The target is an AhpC/TSA family protein from Gammaproteobacteria.

Target sequence: MYTQKMHPATTFPEVKATLSTGETISLADKGDGCDWKMVVVYRGKHCPICTKYLNKLEDFTGRLRELNIDVVAVSGDSKEQLEAHLDDLSINFPIAYGLSQSDMEKLGLYISEPRSEKETDHNFAEPALFVLNSDNKIHIAEIANAPFVRPDLEQLVSGLEFIRNPENNYPIRGTFKG

Starting binder sequence: GRYTLRDALRDFLRYQVGVYSPKRLAKLVEKVAAGYEMTEEERRLKREAVEAYRRGDPDADEKLRRFAEASQ

Modelled complex:
Amino acid sequence: MYTQKMHPATTFPEVKATLSTGETISLADKGDGCDWKMVVVYRGKHCPICTKYLNKLEDFTGRLRELNIDVVAVSGDSKEQLEAHLDDLSINFPIAYGLSQSDMEKLGLYISEPRSEKETDHNFAEPALFVLNSDNKIHIAEIANAPFVRPDLEQLVSGLEFIRNPENNYPIRGTFKG
Amino acid sequence: GRYTLRDALRDFLRYQVGVYSPKRLAKLVEKVAAGYEMTEEERRLKREAVEAYRRGDPDADEKLRRFAEASQ
């Protein structure tokens, strides 16, 4: 059965994962000094385009922290796969492993089977990005089924600078109910 | 709020130290610090920490902590 997608303005569900440090966290938890959260779901170590995107995201972490927006990246990879993947990453934001298939379904992600055992050894989430406000409501949801259809980071972060400017009072969009 | 060099180094100590090898840590400290203007003392402390990681010195983490504490 295909997953049911998340909707803007709904509460982000309780989903846990384990950081590269070994600490278990809830994906919606905000770090010290932050009241919003950006959750970046990526395919895993087997995805070079994802690796490039995560390394590029590091260029924006300062601007996100200036907006009090915490960041976490997460995949369905094993501990060992994330540890090996760190050789190709140059990031100063937390990154987690062990997103379960049950939690991928809870988040409404597109889920792929590996094309062969050489690609990877588990079903994995296709890319997604969620921005959560201080009430854990989804302000922005991007759910994709390909690694090259991710938000442009400059456009996204510039938009968040606009949204988080209190003079703009920009609400959660896409909330019309018929 | 302003995300300072001290804030970035505190995040580095929390999330990266103990995860990356010393050689990787040396490179990552340089990358993090490159985003900030530094005083002469901060540059000296950075060099000491980076060199300690490159050599694999047992006190490299402590030198990084000193760099973080002295940073603005």
């Amino acid at each position: 059965m295909y997953t049911q997608k998340m909707h803007p303005a709904t509460t982000f569900p309780e989903v846990k994962a384990t950081l590269s440090t070994g600490e278990t966290i809830s994906l919606a938890d905000k770090g010290d000094g932050c009241d919003w959260k950006m959750v970046v779901v990526y395919r895993g170590k087997h995805c070079p385009i994802c690796t490039k995107y995560l390394n590029k995201l590091e260029d924006f972490t300062g601007r996100l922290r200036e907006l009090n927006i915490d960041v976490v990246a997460v995949s369905g990879d094993s501990k060992e796969q994330l540890e090996a993947h760190l050789d190709d990453l140059s990031i100063n934001f937390p990154i987690a492993y062990g997103l379960s298939q049950s939690d991928m379904e809870k988040l409404g992600l597109y889920i792929s089977e590996p094309r062969s055992e050489k690609e990877t050894d588990h079903n994995f989430a296709e890319p997604a990005l969620f921005v959560l406000n201080s009430d854990n409501k989804i302000h922005i949801a991007e759910i994709a089924n390909a690694p090259f259809v991710r938000p442009d980071l400059e456009q996204l972060v510039s938009g968040l600078e606009f949204i988080r400017n209190p003079e703009n009072n920009y609400p959660i969009r896409g909330t019309f109910k018929g | 709020g302003r995300y300072t060099l001290r804030d970035a180094l505190r995040d580095f100590l929390r999330y990266q130290v103990g995860v990356y090898s010393p050689k990787r840590l040396a490179k990552l400290v340089e990358k993090v610090a490159a985003g900030y203007e530094m005083t002469e003392e901060e540059r000296r402390l950075k060099r000491e920490a980076v060199e300690a990681y490159r050599r694999g010195d047992p006190d490299a983490d402590e030198k990084l902590r000193r760099f973080a504490e002295a940073s603005q």

All structures and binding outcomes here are computed predictions that only experiments could confirm.

## Design 1: Q16Y

Is predicted binding better after Q16Y, or not?

Result: Not. It's worse. Gln16, in the binder's first helix, hydrogen-bonds to the backbone of target Ile91 and rests against Asn92. The tyrosine variant cannot be placed reliably, so its contacts offer no explanation. The starting binder remains the current lead.

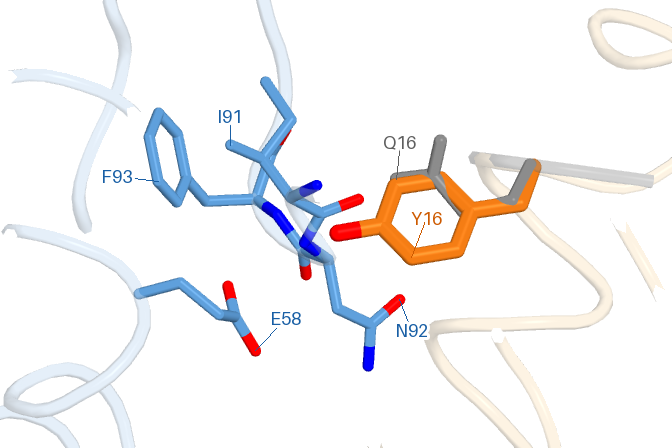
Q16Y laid onto the earlier pose, with the old side chain gray, the new one orange and target Glu58, Ile91, Asn92 and Phe93 blue. Here and below, any dashes link polar atoms that lie close in one sampled model; only those that persist from model to model count as bonds in the text.

## Design 2: Y20M

Is the Y20M variant predicted to gain or lose affinity?

Result: Predicted to lose it. From the loop between the binder's first and second helices, Tyr20 touches target Leu86 and hydrogen-bonds to the Leu89 backbone. Methionine lacks the hydroxyl, which may matter in this background, but no dependable pose shows it. Tyr20 stays.

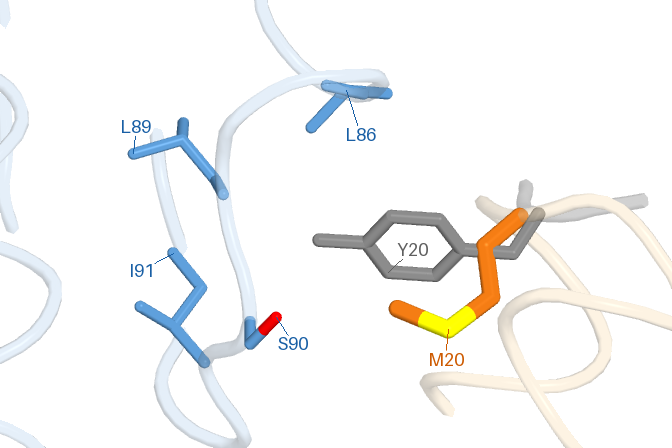
Y20M laid onto the earlier pose, beside target Leu86 and Leu89.

## Design 3: K31L

If you tried K31L, what outcome for binding would you anticipate?

Result: A predicted decline. Lys31, in the binder's second helix, lies against target Glu58 and hydrogen-bonds to the Ser90 backbone. Leucine offers neither a side-chain donor nor a positive charge, plausibly a poor match here, though its placement is uncertain. The replacement is dropped.

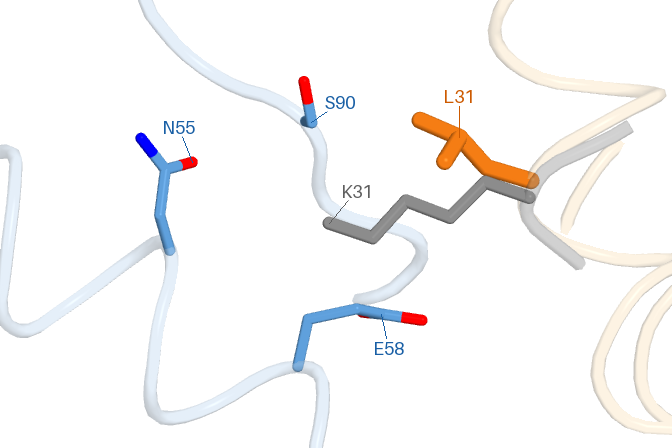
K31L with target Asn55, Glu58 and Ser90.

## Design 4: D11E+Y20I

Is D11E+Y20I expected to harm binding?

Result: Yes, likely harmful. Binder Asp11 forms a salt bridge with target Arg65, and glutamate lengthens that acid. Isoleucine removes the ring and hydroxyl that Tyr20 presents to target Leu86 and Leu89. No trustworthy complex emerges, and neither replacement can be blamed alone. Both are discarded.

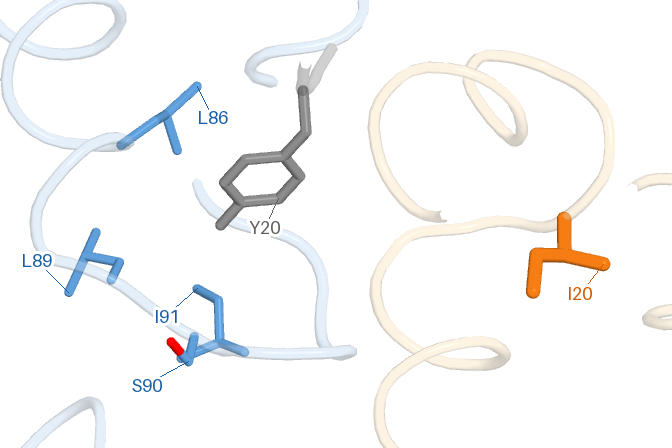
Y20I laid onto the earlier pose, near target Leu86 and Leu89.

## Design 5: Q16Y+G35R

Is predicted binding better after Q16Y+G35R, or not?

Result: Better, yes. Binder Tyr16 lies along target Ile91, Asn92 and Phe93, bonding to the Phe93 backbone where glutamine used Ile91. In the binder's second helix, Gly35 has no lasting contact, whereas Arg35 reaches target Glu58 with a salt bridge and a hydrogen bond to its backbone. Binder Lys31 loses its bond to target Ser90.

Since Q16Y alone fares worse, Arg35 makes the difference, probably through charge pairing. Both replacements enter the current lead.

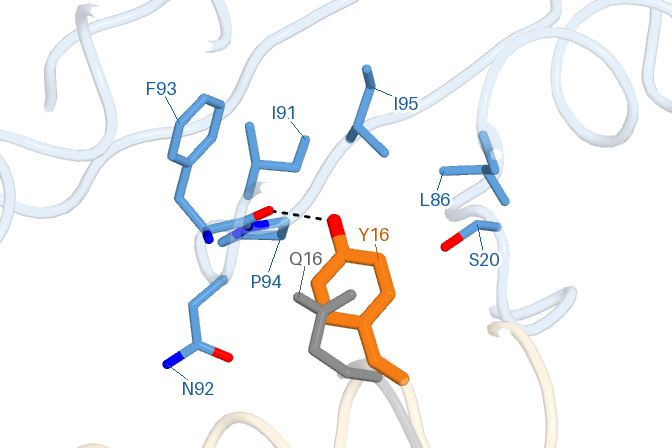
Q16Y with target Ile91, Asn92, Phe93 and their neighbours.

## Design 6: L28R

Is the L28R variant predicted to gain or lose affinity?

Result: Predicted to gain it. Both side chains touch target Ser90 from the second helix, so the benefit may be indirect. Binder Arg24 and Arg35 gain salt bridges to target Asp87 and Asp59, respectively, and binder Lys31 bonds to Ser90, although some contacts with target Leu89, Ile91 and Phe93 go. Arg28 is carried forward.

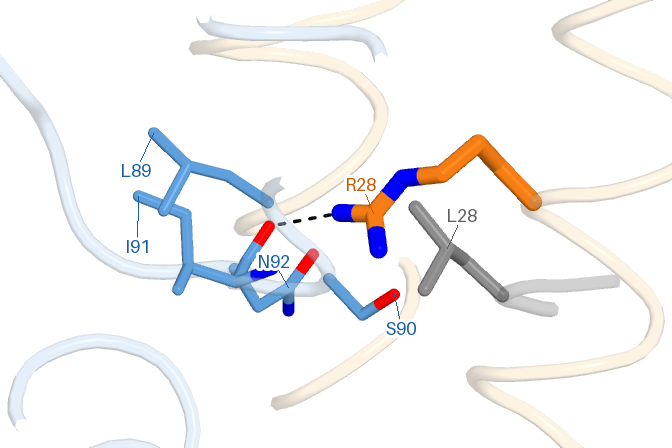
L28R with target Leu89, Ser90, Ile91 and Asn92.

## Design 7: Y3Q+Y16L+Y20W

What would you anticipate for binding from Y3Q+Y16L+Y20W?

Result: A large predicted decline. In the current lead, Tyr3 covers target Gly62 and Arg65, Tyr16 meets target Ile91 through Phe93, and Tyr20 touches target Leu86. Removing the first two rings and enlarging the third may spoil the fit, but the variant has no reliable pose to check. None is kept.

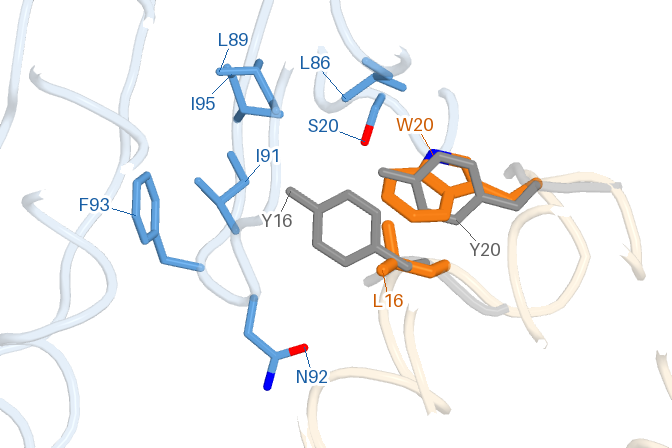
Y16L+Y20W laid onto the earlier pose, near target Leu86, Ile91, Asn92 and Phe93.

## Design 8: V19R

Is V19R expected to harm binding?

Result: Yes, likely very harmful. The binder's loop residue Val19 nestles against target Ser20 and Thr21. A long, charged arginine may not fit where compact valine does, though its position is unresolved. Val19 stays.

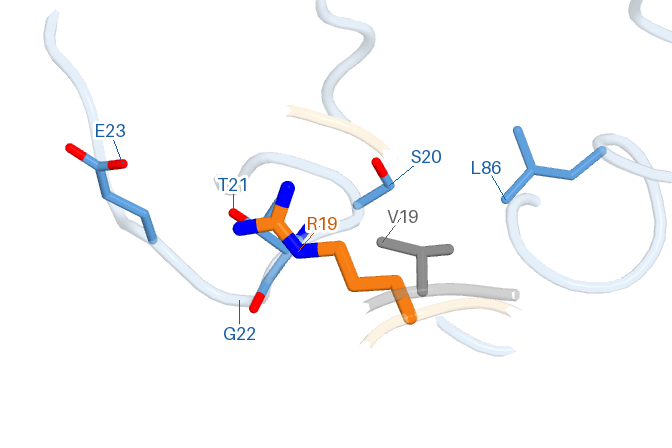
V19R laid onto the earlier pose, near target Ser20, Thr21 and Glu23.

## Design 9: F12I

Is predicted binding better after F12I, or not?

Result: Better, yes. Phe12, in the binder's first helix, only grazes target Asn92, while isoleucine settles against it, suggesting that a smaller side chain fits more easily. Among other shifts, binder Arg14 gains a salt bridge to target Glu23, and binder Arg24 loses its bridge to target Asp87. Ile12 joins the current lead.

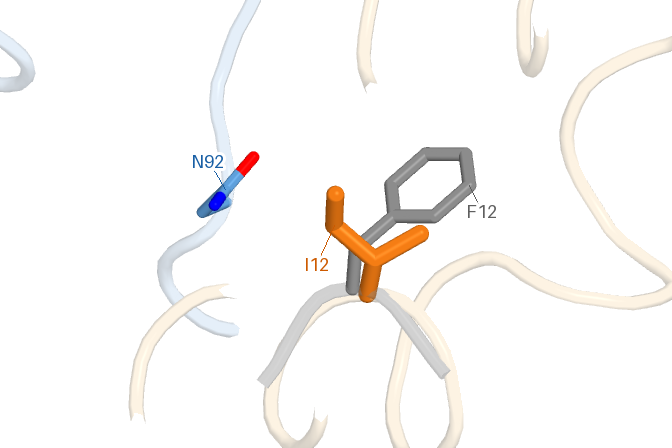
F12I beside target Asn92.

## Design 10: Y3L+R14H+Y20I

Is the Y3L+R14H+Y20I variant predicted to gain or lose affinity?

Result: Predicted to lose it sharply. The binder gives up the Tyr3 ring against target Gly62 and Arg65, and the Tyr20 side chain that reaches target Leu86 and the Ile91 backbone. Histidine, shorter and mostly neutral, probably cannot sustain Arg14's bridge to target Glu23. The binding geometry is uncertain and the effects cannot be separated. The current lead stands.

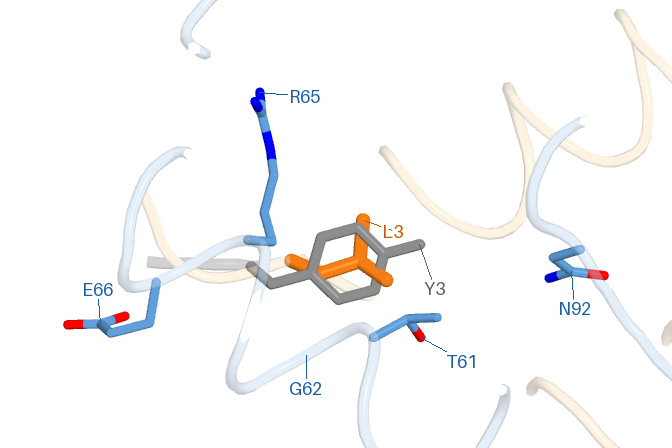
Y3L with target Gly62, Arg65 and Glu66.

## Design 11: I12S

If you tried I12S, what would you anticipate for binding?

Result: A predicted improvement. Serine exchanges isoleucine's packing against target Asn92 for a hydrogen bond, and a small hydroxyl plausibly suits that polar amide. Binder Tyr3 and Lys31 regain bonds to target Glu66 and Ser90, respectively, while binder Arg24 and Arg28 shed some contacts. Ser12 is carried forward.

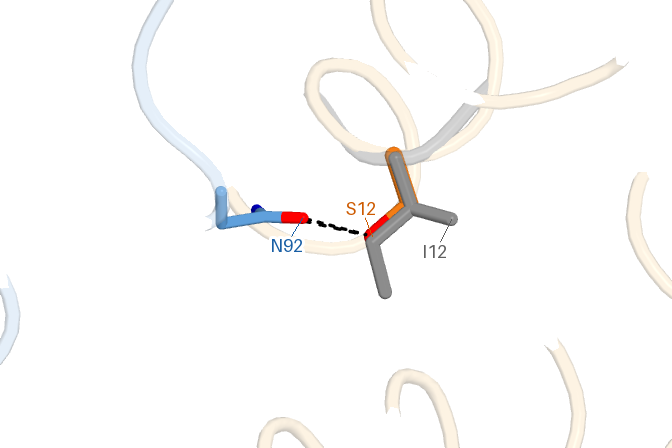
I12S beside target Asn92.

## Design 12: R14F+R35E

Is R14F+R35E expected to harm binding?

Result: Yes, likely severely. Binder Arg14 pairs with target Glu23, and binder Arg35 with target Glu58 and Asp59. Phenylalanine erases one charge and glutamate reverses the other. Repulsion from the acidic patch is a reasonable suspicion, but there is neither a credible pose nor a single replacement to confirm it. Both arginines stay.

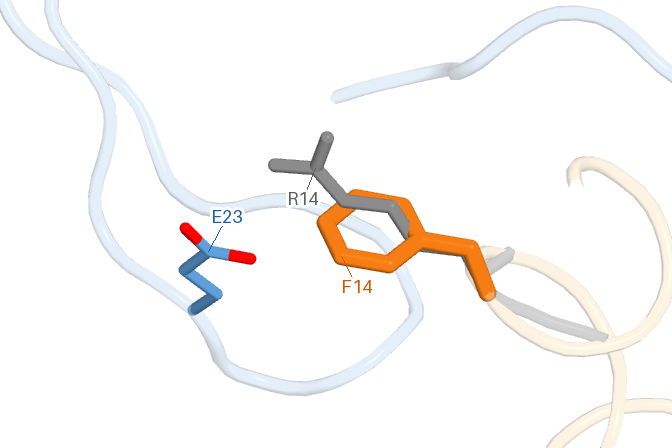
R14F laid onto the earlier pose, beside target Glu23.

## Design 13: Y20R+R35Q

Is predicted binding better after Y20R+R35Q, or not?

Result: Not. It's far worse. Binder Arg20 trades tyrosine's bond to the target Ile91 backbone for contact with Leu86 and a salt bridge to Asp87. Binder Gln35 lets go of target Glu58 and Asp59, and the binder's N-terminus loses its bonds to target Glu66. The new bridge apparently cannot offset these losses, and the current lead holds.

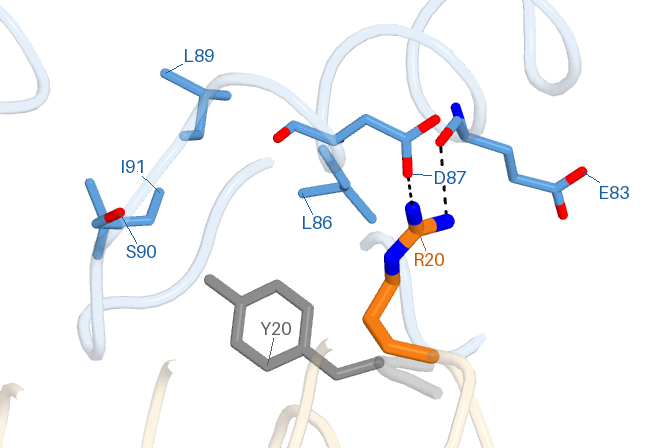
Y20R with target Leu86, Asp87 and Ile91.

## Design 14: Y3I+Y16M+R24A

Is the Y3I+Y16M+R24A variant expected to gain or lose affinity?

Result: Expected to lose a great deal. Arg24, in the binder's second helix, touches target Asp87 and bonds to the backbones of Leu86 and Leu89, which alanine's methyl group cannot do. The rings facing target Arg65 and Asn92 disappear too. With no convincing placement, the cause remains unassigned. All three replacements are dropped.

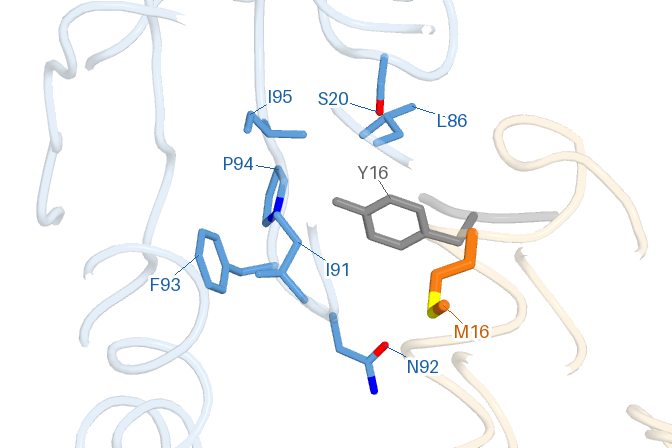
Y16M with target Ile91, Asn92 and Phe93.

## Design 15: R28L

What would you anticipate for binding from R28L?

Result: Essentially no predicted change. By now binder Arg28 bridges to target Glu58 and touches Ile91 and Asn92. Leucine keeps only the Asn92 contact, but binder Ser12 and Val32 add contacts with that same residue, perhaps compensating. Arginine's earlier advantage thus seems to depend on its surroundings. The current lead keeps Arg28.

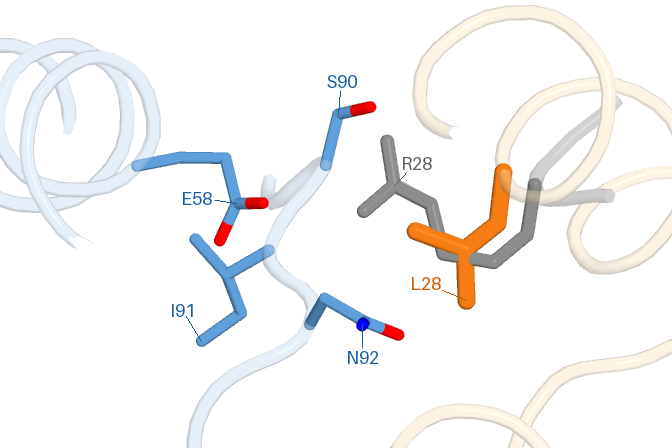
R28L with target Glu58, Ser90, Ile91 and Asn92.

## Design 16: S12L+Y20M+R28L

Is S12L+Y20M+R28L expected to harm binding?

Result: No, likely beneficial. Binder Leu12 bonds to target Asn92 through its own backbone, needing no hydroxyl. Binder Met20 lies against target Leu86 in place of tyrosine's bond to Ile91, and binder Leu28 gives up the Glu58 bridge while fitting against target Ser90 and Ile91. Binder Tyr16 now reaches target Ile95, and binder Arg24 swaps its bond to target Leu86 for bonds to Asp87 and Ser90.

Better nonpolar packing may explain the gain, but no single replacement earns the credit: alone, Y20M fares worse in the starting binder and R28L is neutral. All three enter the current lead.

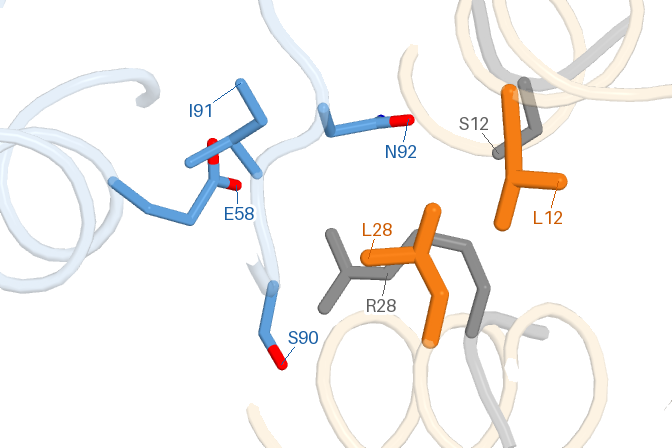
R28L+S12L with target Glu58, Ser90, Ile91 and Asn92.

## Design 17: R24Y

Is predicted binding better after R24Y, or not?

Result: Not. It's much worse. Binder Arg24 hydrogen-bonds to target Ser90 and the backbones of Asp87 and Leu89. Tyrosine's lone hydroxyl probably cannot replace arginine's spread of donors, although the variant yields no firm structure. Arg24 stays.

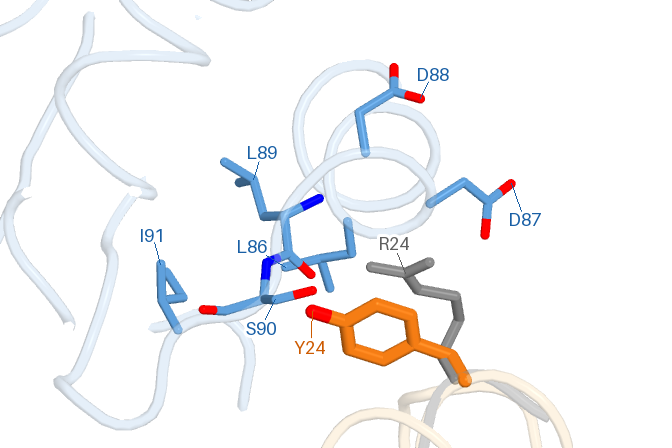
R24Y laid onto the earlier pose, near target Asp87, Leu89 and Ser90.

## Design 18: G1L+V19N

Is the G1L+V19N variant predicted to gain or lose affinity?

Result: Predicted to lose a lot. Binder Gly1 bonds through its backbone to target Asn68, whereas leucine merely brushes that area. Polar Asn19 only skims target Ser20 and Thr21, where valine sits closely. Either loosening could be responsible, despite a regained bridge from binder Arg14 to target Glu23. Neither replacement is kept.

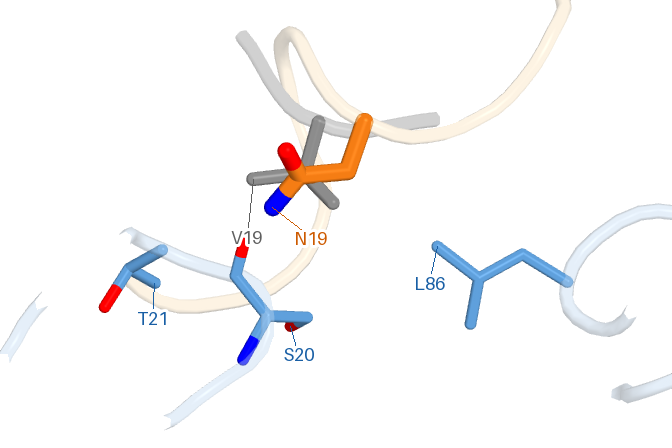
V19N with target Ser20, Thr21 and Leu86.

## What the predictions favor

Design 16 is the best overall. It differs from the start by F12L+Q16Y+Y20M+G35R, is predicted to bind far better, and has a confidently modelled interface.

Final binder sequence: GRYTLRDALRDLLRYYVGVMSPKRLAKLVEKVAARYEMTEEERRLKREAVEAYRRGDPDADEKLRRFAEASQ

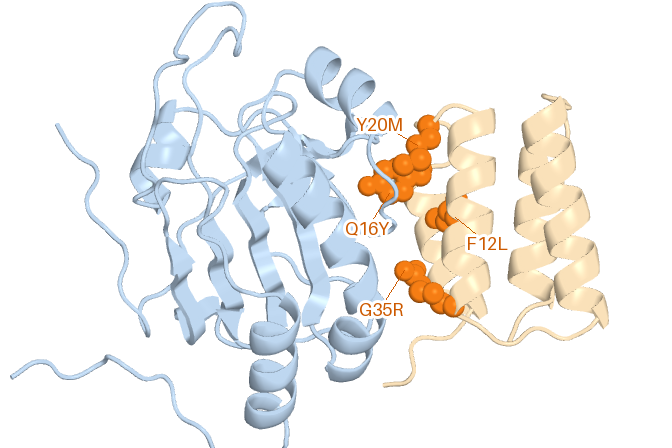
The final complex, with the target pale blue, the binder pale orange and side chains that differ from the start as orange spheres.

The predictions favor a binder that grips the target stretch from Leu86 to Ile95. Arginine at binder position 24 supplies hydrogen bonds to that loop, Tyr15 and Tyr16 provide aromatic packing, and Val32 and the backbones of Ala8 and Leu12 gather around target Asn92. Against the target's helix, they favor complementary charges: binder Arg35 and Lys31 at target Glu58, and binder Asp11 at target Arg65, with binder Tyr3 alongside. Compact Val19 suits target Ser20 and Thr21.

Other binder positions depend on context. Tyr16 is favored only in designs that also carry Arg35. Position 12 accepts isoleucine, serine or leucine, position 28 leucine or arginine, and position 20 tyrosine or, alongside Leu12 and Leu28 in the final background, methionine. The predictions advise against arginine at 19, tyrosine at 24 and leucine at 31, and against combinations that strip the ring from position 3 or the positive charge from position 35.